# Shaping a nanobody against 7,8-dihydroneopterin aldolase

An aspartate juts from a helix of 7,8-dihydroneopterin aldolase from Actinomycetes, flanked by glutamates and followed by small, nonpolar residues. This is the site a nanobody is designed to recognize. Every structure and every shift in binding described here comes from computation, not experiment.

Target: MGGDVPGTIELKGLTVHGHHGVYENERAQGQAFVVDVSLEVDLQKSIASDEVGDTVHYGELADELAAIVAGEPVKLIETLTSRLLDHCLSSPLVQAATVTVHKPHAPIPHAFGDVAVTLSGRRS

Starting nanobody: QVQLQESGGGLVQPGGSLRLSCAASGLISRIIAMSWYRQAPGKERELVATTFPRSGGTQYADSVKGRFTISRDNAKNTVSLQMNSLKPEDTAVYYCNLADKDSGETENYWGQGTQVTVSS

Predicted starting complex, target first:
């Protein structure tokens, strides 16, 4: 066997209050942001060992992503999405990641269901 | 119940270097993130750098990438910011922040700040 067992770890619907946006009331009051993450990870070692240290600990990842969303505001959701993606890719076990940030309560003066930005990246 | 103490600020000439340090003490449960922020007079507080002790990840403001390095001492709950190639625009009060998770809740703690002045 070539040593790889490629798999996907997903964290969906991570909902965090944050203050991102360009408008004063957004930055003062904040709103909910929803984060979806899909990670490409080689699962061979963790399947063999059954040890949490050999895989991505999704509970700890969720806490770290939540800290970014709840942290210092940015103006654009693509900036926030890029920060979350960079964080996912900083883990040495993550080969690629896709991150979506939803801003369902964006201050748009029209009826709409959702606004979201998706970014993907790969460890080179 | 967490206390943060910054040190290492001062006056430095353009092109110079400083190393800031922040020590965390008190009832720490699980550190999620340690960060440096700065606030120049008349400006909003801005994020400078973050480190995530569990994953080892770091993030930097674009204005400091390549010049500043955040690092931590795993044994002491201490975070440092090495600031190289300093510019007058880096003049600010620098604040340490710690995000700690206790019993399912995340609390943010702030230091009192240390002044960095870059001037000839």
């Amino acid at each position: 066997m070539g040593g790889d067992v490629p798999g996907t770890i997903e964290l969906k619907g991570l909902t965090v209050h944050g203050h991102h946006g360009v408008y004063e009331n957004e930055r003062a009051q904040g709103q909910a942001f929803v984060v979806d993450v899909s990670l490409e990870v080689d699962l061979q070692k963790s399947i063999a060992s059954d040890e949490v240290g050999d895989t991505v600990h999704y509970g700890e990842l969720a806490d770290e992503l939540a800290a970014i969303v709840a942290g210092e505001p940015v103006k654009l959701i693509e900036t926030l999405t890029s920060r979350l993606l960079d964080h996912c890719l900083s883990s040495p076990l993550v080969q690629a990641a896709t991150v979506t940030v939803h801003k369902p309560h964006a201050p748009i003066p029209h009826a709409f269901g959702d606004v979201a930005v998706t970014l993907s990246g790969r460890r080179s | 119940q967490v206390q943060l103490q910054e040190s290492g600020g001062g006056l430095v000439q353009p092109g110079g270097s400083l190393r800031l340090s922040c020590a965390a003490s008190g009832l720490i449960s699980r550190i999620i993130a340690m960060s440096w922020y700065r606030q120049a007079p008349g400006k909003e507080r801005e994020l400078v750098a973050t480190t995530f002790p569990r994953s080892g990840g770091t993030q930097y403001a674009d204005s400091v990438k390549g010049r500043f390095t955040i690092s931590r001492d795993n044994a002491k709950n201490t975070v440092s910011l090495q600031m190289n190639s300093l510019k007058p625009e880096d003049t600010a009060v620098y604040y340490c922040n710690l995000a700690d998770k206790d019993s399912g809740e995340t609390e943010n703690y702030w230091g009192q700040g240390t002044q960095v002045t870059v001037s000839s």

Numbering runs sequentially along each chain, without an antibody scheme. At the start, the nanobody's Arg30 and Lys101 form salt bridges with that aspartate, the target's Asp63. Each step mutates the nanobody and is compared with the reference, the best design so far.

## Step 1

Could arginine in place of Lys101 cost the nanobody some of its grip?

Prediction: Yes, the grip loosens. Lys101, in CDR3, rests against the target's Asp63 and pairs with its charge. Arginine keeps the positive charge, yet the variant has no reliable placement, so charge alone seems insufficient here.

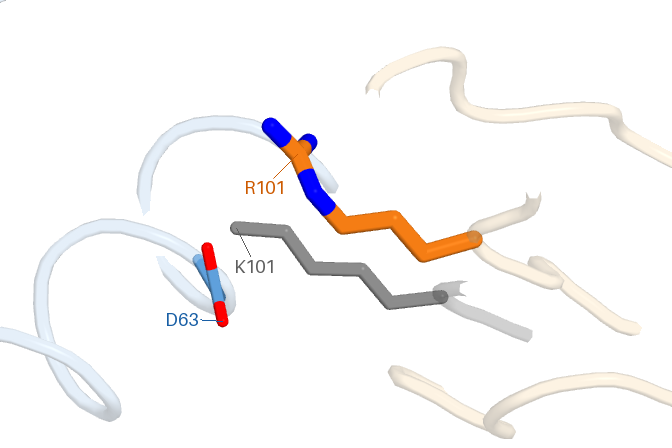
Arginine in place of Lys101 near Asp63, with the old side chain gray, the new one orange and target residues blue. Here and below, any dashes link polar atoms that lie close in one sampled model; the description keeps to bonds found in a majority of the models.

## Step 2

Does binding survive glycine in place of Ser55 and leucine in place of Lys101 intact?

Prediction: Yes, and it improves. Position 55, in CDR2, gives up its hydrogen bonds to the target's Glu64, and Leu101 only grazes Asp63. The nanobody shifts: its Arg54 now bridges to Asp63, Ile32 trades Glu64 for Ala67, and Gln59 trades Arg83 for His87. The new fit may outweigh the lost bonds. Both mutations enter the reference.

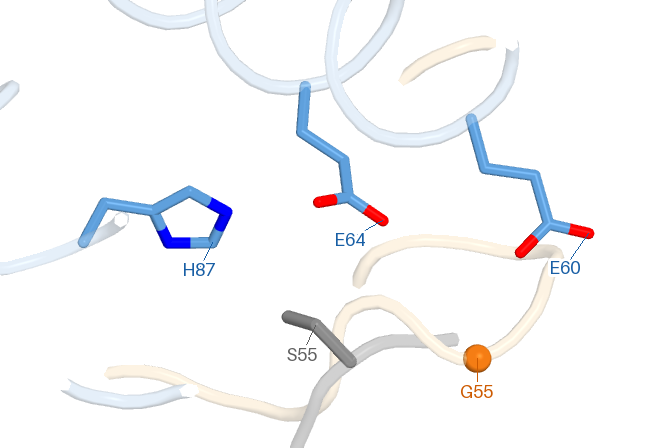
Glycine in place of Ser55, with the target's Glu60, Glu64 and His87.

## Step 3

How does a variant with valine in place of Ile32 and tyrosine in place of Arg54 fare?

Prediction: It fares far worse. In the reference, Ile32 of CDR1 lies against the target's Asp63 and Ala67, while Arg54 of CDR2 touches Glu60 and pairs with Asp63. The variant shortens one side chain, neutralizes the other and finds no dependable position.

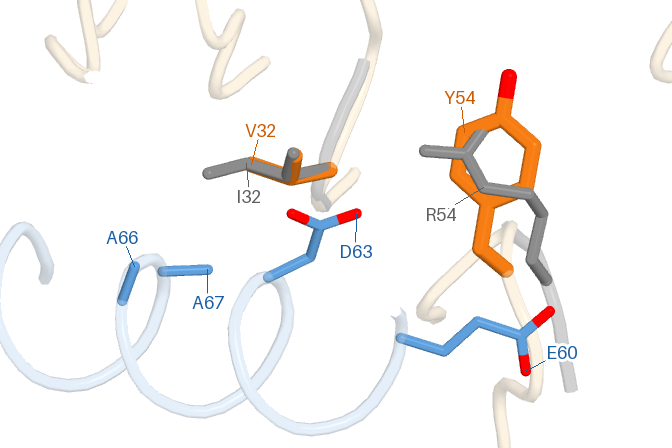
Valine in place of Ile32 and tyrosine in place of Arg54, overlaid on the earlier pose by the target's Glu60, Asp63 and Ala67.

## Step 4

Could glycine in place of Arg30 weaken the hold on the target?

Prediction: Yes, severely. Glycine removes the salt bridge from CDR1 to the target's Asp63, and no convincing complex emerges. The charge pair probably anchors this loop, though glycine's flexibility may also matter.

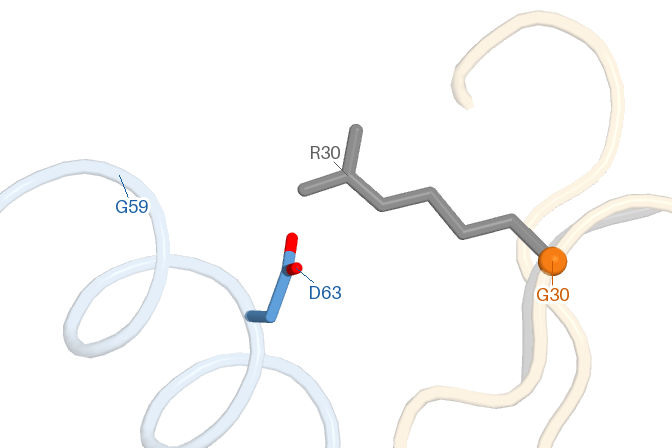
Glycine in place of Arg30, overlaid on the earlier pose by the target's Gly59 and Asp63.

## Step 5

Does binding come through valine in place of Ile32 intact?

Prediction: No, it weakens greatly. Valine still touches the target's Asp63 and Ala67, but the nanobody's Arg54 loses its bridge to Asp63, while framework Arg45 gains one to Glu72. Isoleucine's extra carbon may help seat the neighboring loops.

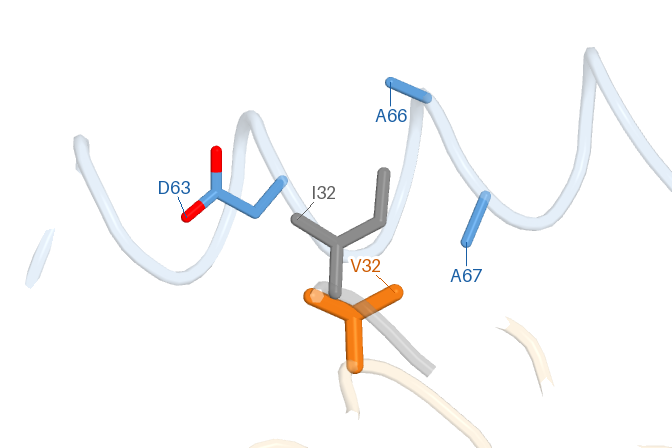
Valine in place of Ile32, with the target's Asp63, Ala66 and Ala67.

## Step 6

How does aspartate in place of Asn108 compare with the reference?

Prediction: It does much worse. Asn108, in CDR3, hydrogen bonds to the backbone of the target's Ala70, whereas the variant cannot be placed with confidence. Aspartate lacks the amide's hydrogen bond donor and brings negative charge toward an acidic surface, either of which could hurt.

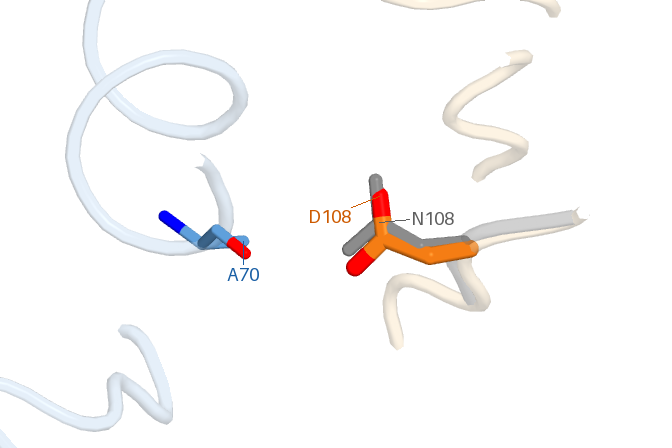
Aspartate in place of Asn108, overlaid on the earlier pose by the target's Ala70.

## Step 7

Could valine in place of Thr106 cost the nanobody some grip?

Prediction: No, the grip tightens. Both CDR3 side chains lie against the target's Ala70, but valine swaps a hydroxyl for a methyl, which likely suits that nonpolar neighbor. Framework Leu47 also regains a contact with Glu72. Val106 joins the reference.

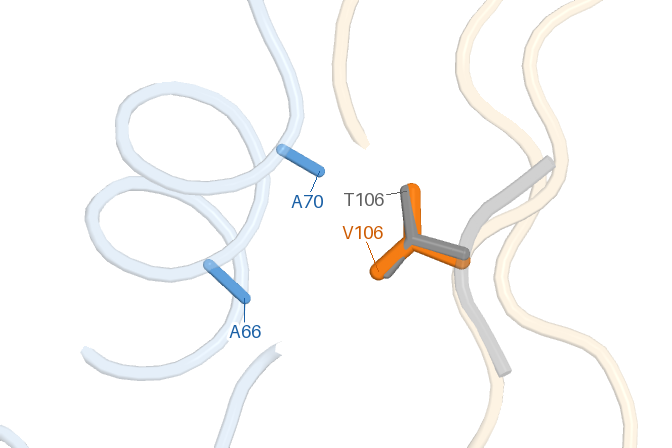
Valine in place of Thr106, with the target's Ala66 and Ala70.

## Step 8

Does binding survive histidine in place of Arg30, threonine in place of Ile32, phenylalanine in place of Arg54 and valine in place of Leu101?

Prediction: No, it weakens sharply. All four original residues contact the target's Asp63, Leu101 only faintly. Both arginine partners of that aspartate disappear, which plausibly explains why no trustworthy arrangement is found.

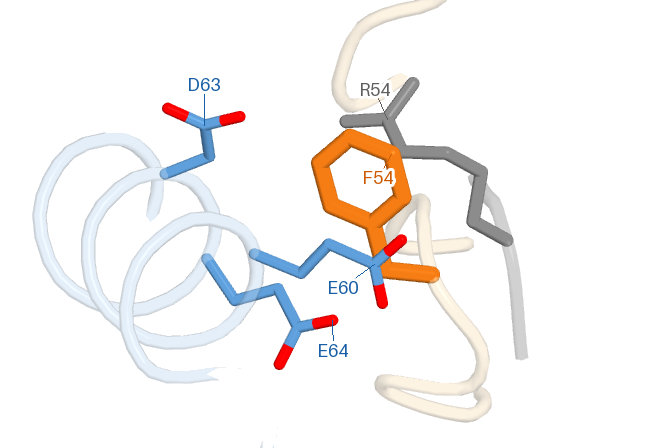
Phenylalanine in place of Arg54, overlaid on the earlier pose by the target's Glu60, Asp63 and Glu64.

## Step 9

How does the nanobody fare with isoleucine in place of Arg54?

Prediction: It fares far worse. Isoleucine keeps the contact with the target's Glu60 but cannot form the salt bridge to Asp63. Bulk alone appears a poor substitute for positive charge among these carboxylates.

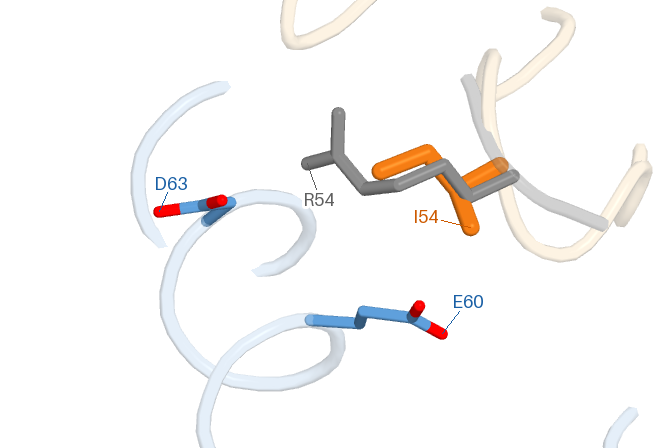
Isoleucine in place of Arg54, with the target's Glu60 and Asp63.

## Step 10

Could serine in place of Gly55, tyrosine in place of Leu101, arginine in place of Glu105 and serine in place of Val106 loosen the grip?

Prediction: Yes, considerably. The nanobody's Gly55 and Glu105 have no lasting contacts, Leu101 skims the target's Asp63, and Val106 rests on Ala70. The variant's position is uncertain. Crowding by tyrosine or loss of valine's nonpolar surface could contribute, but neither is isolated.

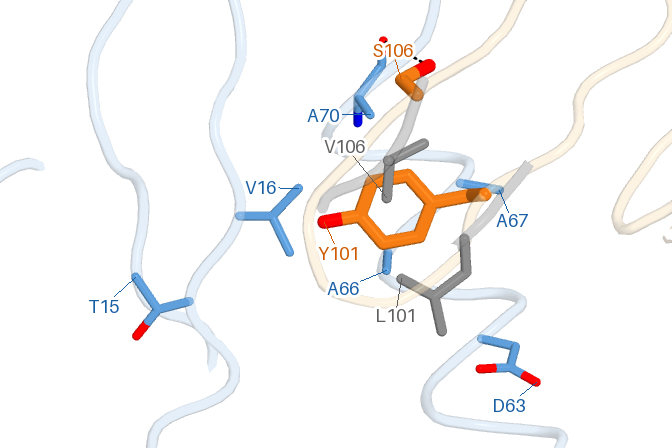
Tyrosine in place of Leu101 and serine in place of Val106, with target residues including Asp63, Ala66, Ala67 and Ala70.

## Step 11

Does binding withstand serine in place of Gly55, arginine in place of Gly57, leucine in place of Gln59 and valine in place of Glu107?

Prediction: Yes, and it improves. In CDR2, Arg57 reaches where glycine made no steady contact, pairing with the target's Glu64, hydrogen bonding to His87 and Ser90, and touching Ser91. Ser55 bonds to Glu64 again, and Leu59 exchanges a hydrogen bond to His87 for nonpolar contact with Ile68. Arg54 adds a bond to the target's His57, while Val107, like the glutamate before it, makes no stable contact. The mutations share the credit, and all four enter the reference.

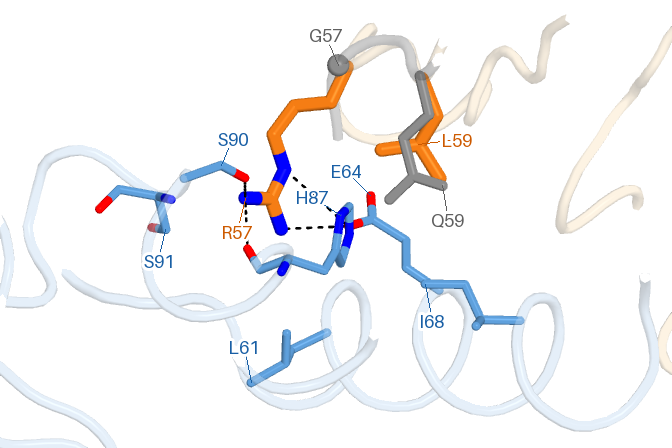
Arginine in place of Gly57 and leucine in place of Gln59, with the target's Glu64, Ile68, His87, Ser90 and Ser91.

## Step 12

How do valine in place of Ile32 and glycine in place of Leu101 fare together?

Prediction: They fare worse. Val32 keeps the target's Asp63 but no longer reaches Ala67, and Gly101 loses leucine's faint touch on Asp63. Shorter side chains seem to leave this helix less well covered.

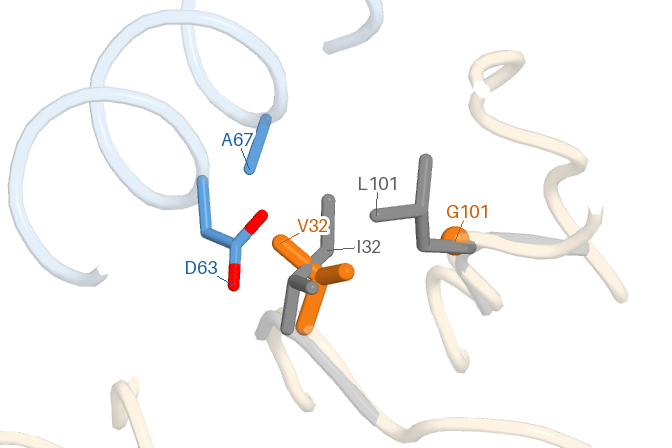
Valine in place of Ile32 and glycine in place of Leu101, with the target's Asp63 and Ala67.

## Step 13

Could asparagine in place of Ser55 and phenylalanine in place of Leu59 cost some grip?

Prediction: Yes, the grip loosens. Asparagine preserves the hydrogen bond to the target's Glu64, but phenylalanine loses leucine's contact with Ile68, perhaps because a flat ring fits poorly there. Framework Glu44 also loses its salt bridge to the target's Arg27.

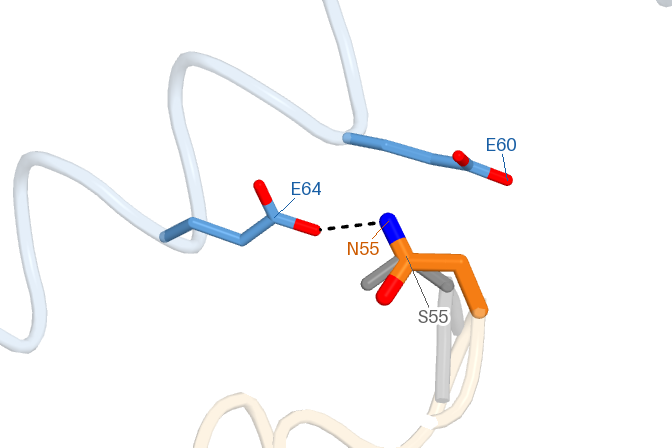
Asparagine in place of Ser55, with the target's Glu60 and Glu64.

## Step 14

Does binding survive leucine in place of Phe52, threonine in place of Arg54, leucine in place of Arg57 and threonine in place of Leu59?

Prediction: No, it drops steeply. These CDR2 mutations remove the ring lying against the target's Glu64, Ile68 and His87, the charges paired with Asp63 and Glu64, and the leucine on Ile68. No credible complex remains to show which loss matters most.

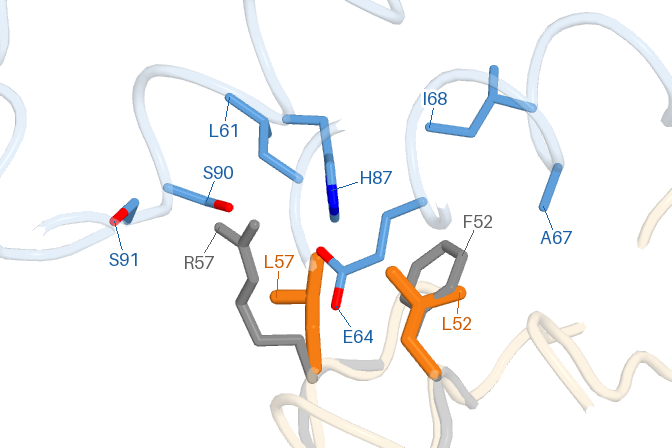
Leucine in place of both Arg57 and Phe52, overlaid on the earlier pose by the target's Glu64, Ile68, His87 and Ser90.

## Step 15

How does a variant fare with tryptophan in place of Phe52, valine in place of Leu59, isoleucine in place of Leu101 and alanine in place of Asn108?

Prediction: It fares worse. Trp52 keeps the target's Glu64 and His87, but neither it nor Val59 holds Ile68. Ile101 drifts off Asp63, and Ala108 touches Ala70 without a hydrogen bond. The framework gains a salt bridge to Glu72 but loses hydrogen bonds there and its bridge to Arg27. Uncovering Ile68 may be part of the cost.

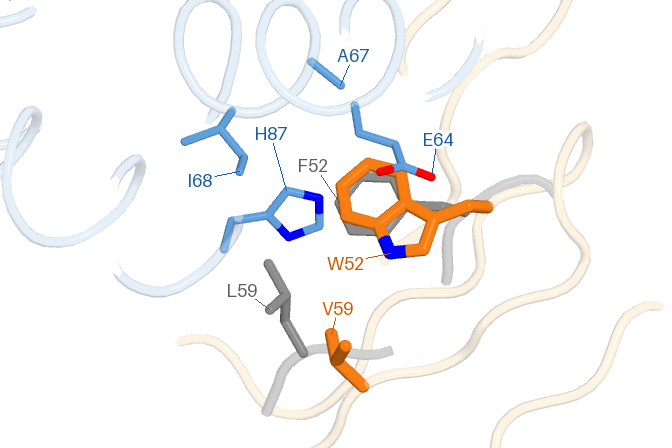
Tryptophan in place of Phe52 and valine in place of Leu59, with the target's Glu64, Ile68 and His87.

## Step 16

Could histidine in place of Arg30, leucine in place of Arg54, valine in place of Leu59 and isoleucine in place of Val106 weaken the hold?

Prediction: Yes, greatly. The target's Asp63 loses both salt bridges and gets only a hydrogen bond from His30. Leu54 retains just Glu60, Val59 misses Ile68, and framework bonds to Glu72 and Arg27 vanish. Ile106 covers Ala66 as well as Ala70, apparently too little to compensate.

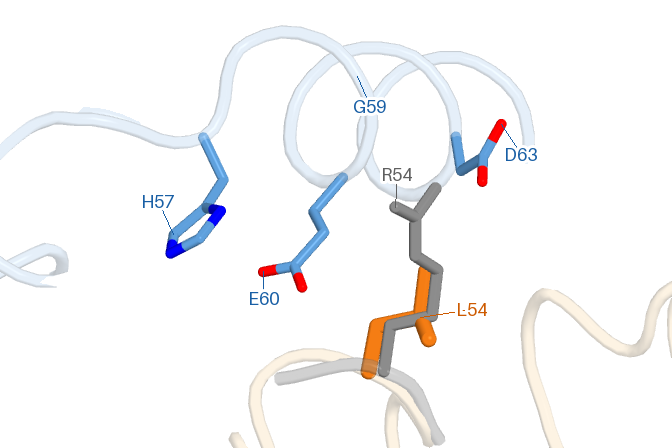
Leucine in place of Arg54, with the target's His57, Gly59, Glu60 and Asp63.

## Step 17

Does binding withstand glutamine in place of Arg30, lysine in place of Phe52, glycine in place of Val106 and tyrosine in place of Asn108?

Prediction: No, it becomes much weaker. The mutations remove a charged partner of the target's Asp63, put a charge near nonpolar Ile68 and alter both contacts with Ala70. The variant has no reliable placement, and any of these could contribute.

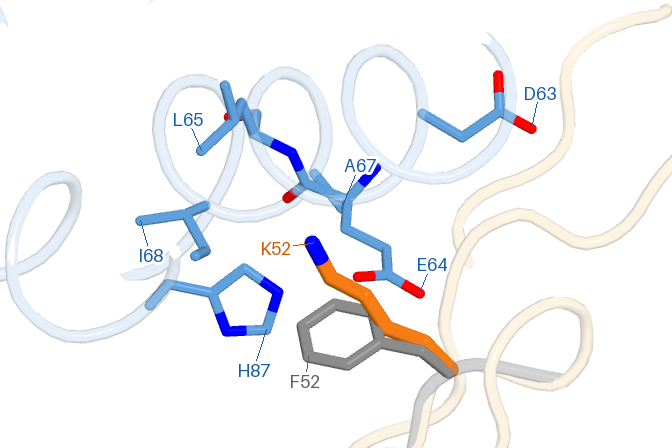
Lysine in place of Phe52, overlaid on the earlier pose by the target's Glu64, Ile68 and His87.

## Step 18

How does the nanobody fare with methionine in place of Arg30, tryptophan in place of Phe52, glutamine in place of Arg54 and serine in place of Arg57?

Prediction: It fares far worse. The three arginines paired with the target's Asp63 and Glu64 become neutral, and the ring beside Ile68 grows. No dependable arrangement appears, probably in large part because those acids lose their partners.

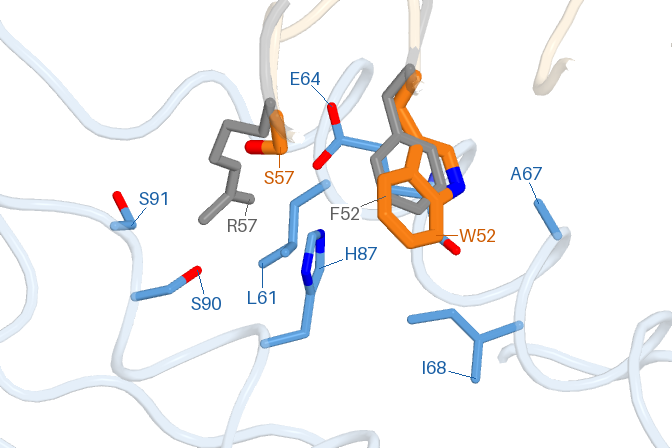
Tryptophan in place of Phe52 and serine in place of Arg57, overlaid on the earlier pose by the target's Glu64, Ile68, His87 and Ser90.

## What does this target want from a binder?

The best design is the reference from step 11, with a confidently modelled interface and far better predicted binding than the start. It carries Arg57, Leu59, Leu101, Val106 and Val107, with Ser55 restored.

Final nanobody: QVQLQESGGGLVQPGGSLRLSCAASGLISRIIAMSWYRQAPGKERELVATTFPRSGRTLYADSVKGRFTISRDNAKNTVSLQMNSLKPEDTAVYYCNLADLDSGEVVNYWGQGTQVTVSS

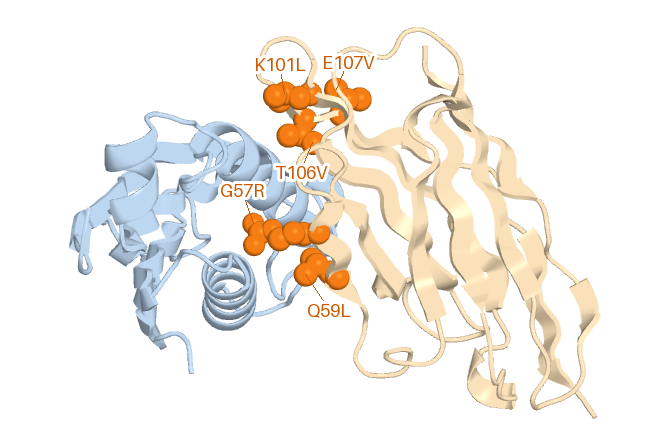
The whole final complex, with the target pale blue, the nanobody pale orange and side chains that differ from the start as orange spheres.

The predictions favor arginines at nanobody positions 30 and 54, both facing the target's Asp63. Arg57 and Ser55 complement Glu64, though their individual worth is untested.

They also favor closely fitted nonpolar side chains: Ile32 on the target's Ala67, Phe52 and Leu59 on Ile68, and Val106 on Ala70, with support for Phe52 and Leu59 coming only from combined mutations. The neutral amide of Asn108 suits the backbone of Ala70, while framework Tyr37 and Leu47 meet Glu72 and Glu44 pairs with Arg27.

The predictions argue against neutralizing Arg30 or Arg54, shortening Ile32, or putting an acid at position 108. Nor does every position near the acidic helix favor a positive charge: arginine fares poorly at 101, where the best design has leucine.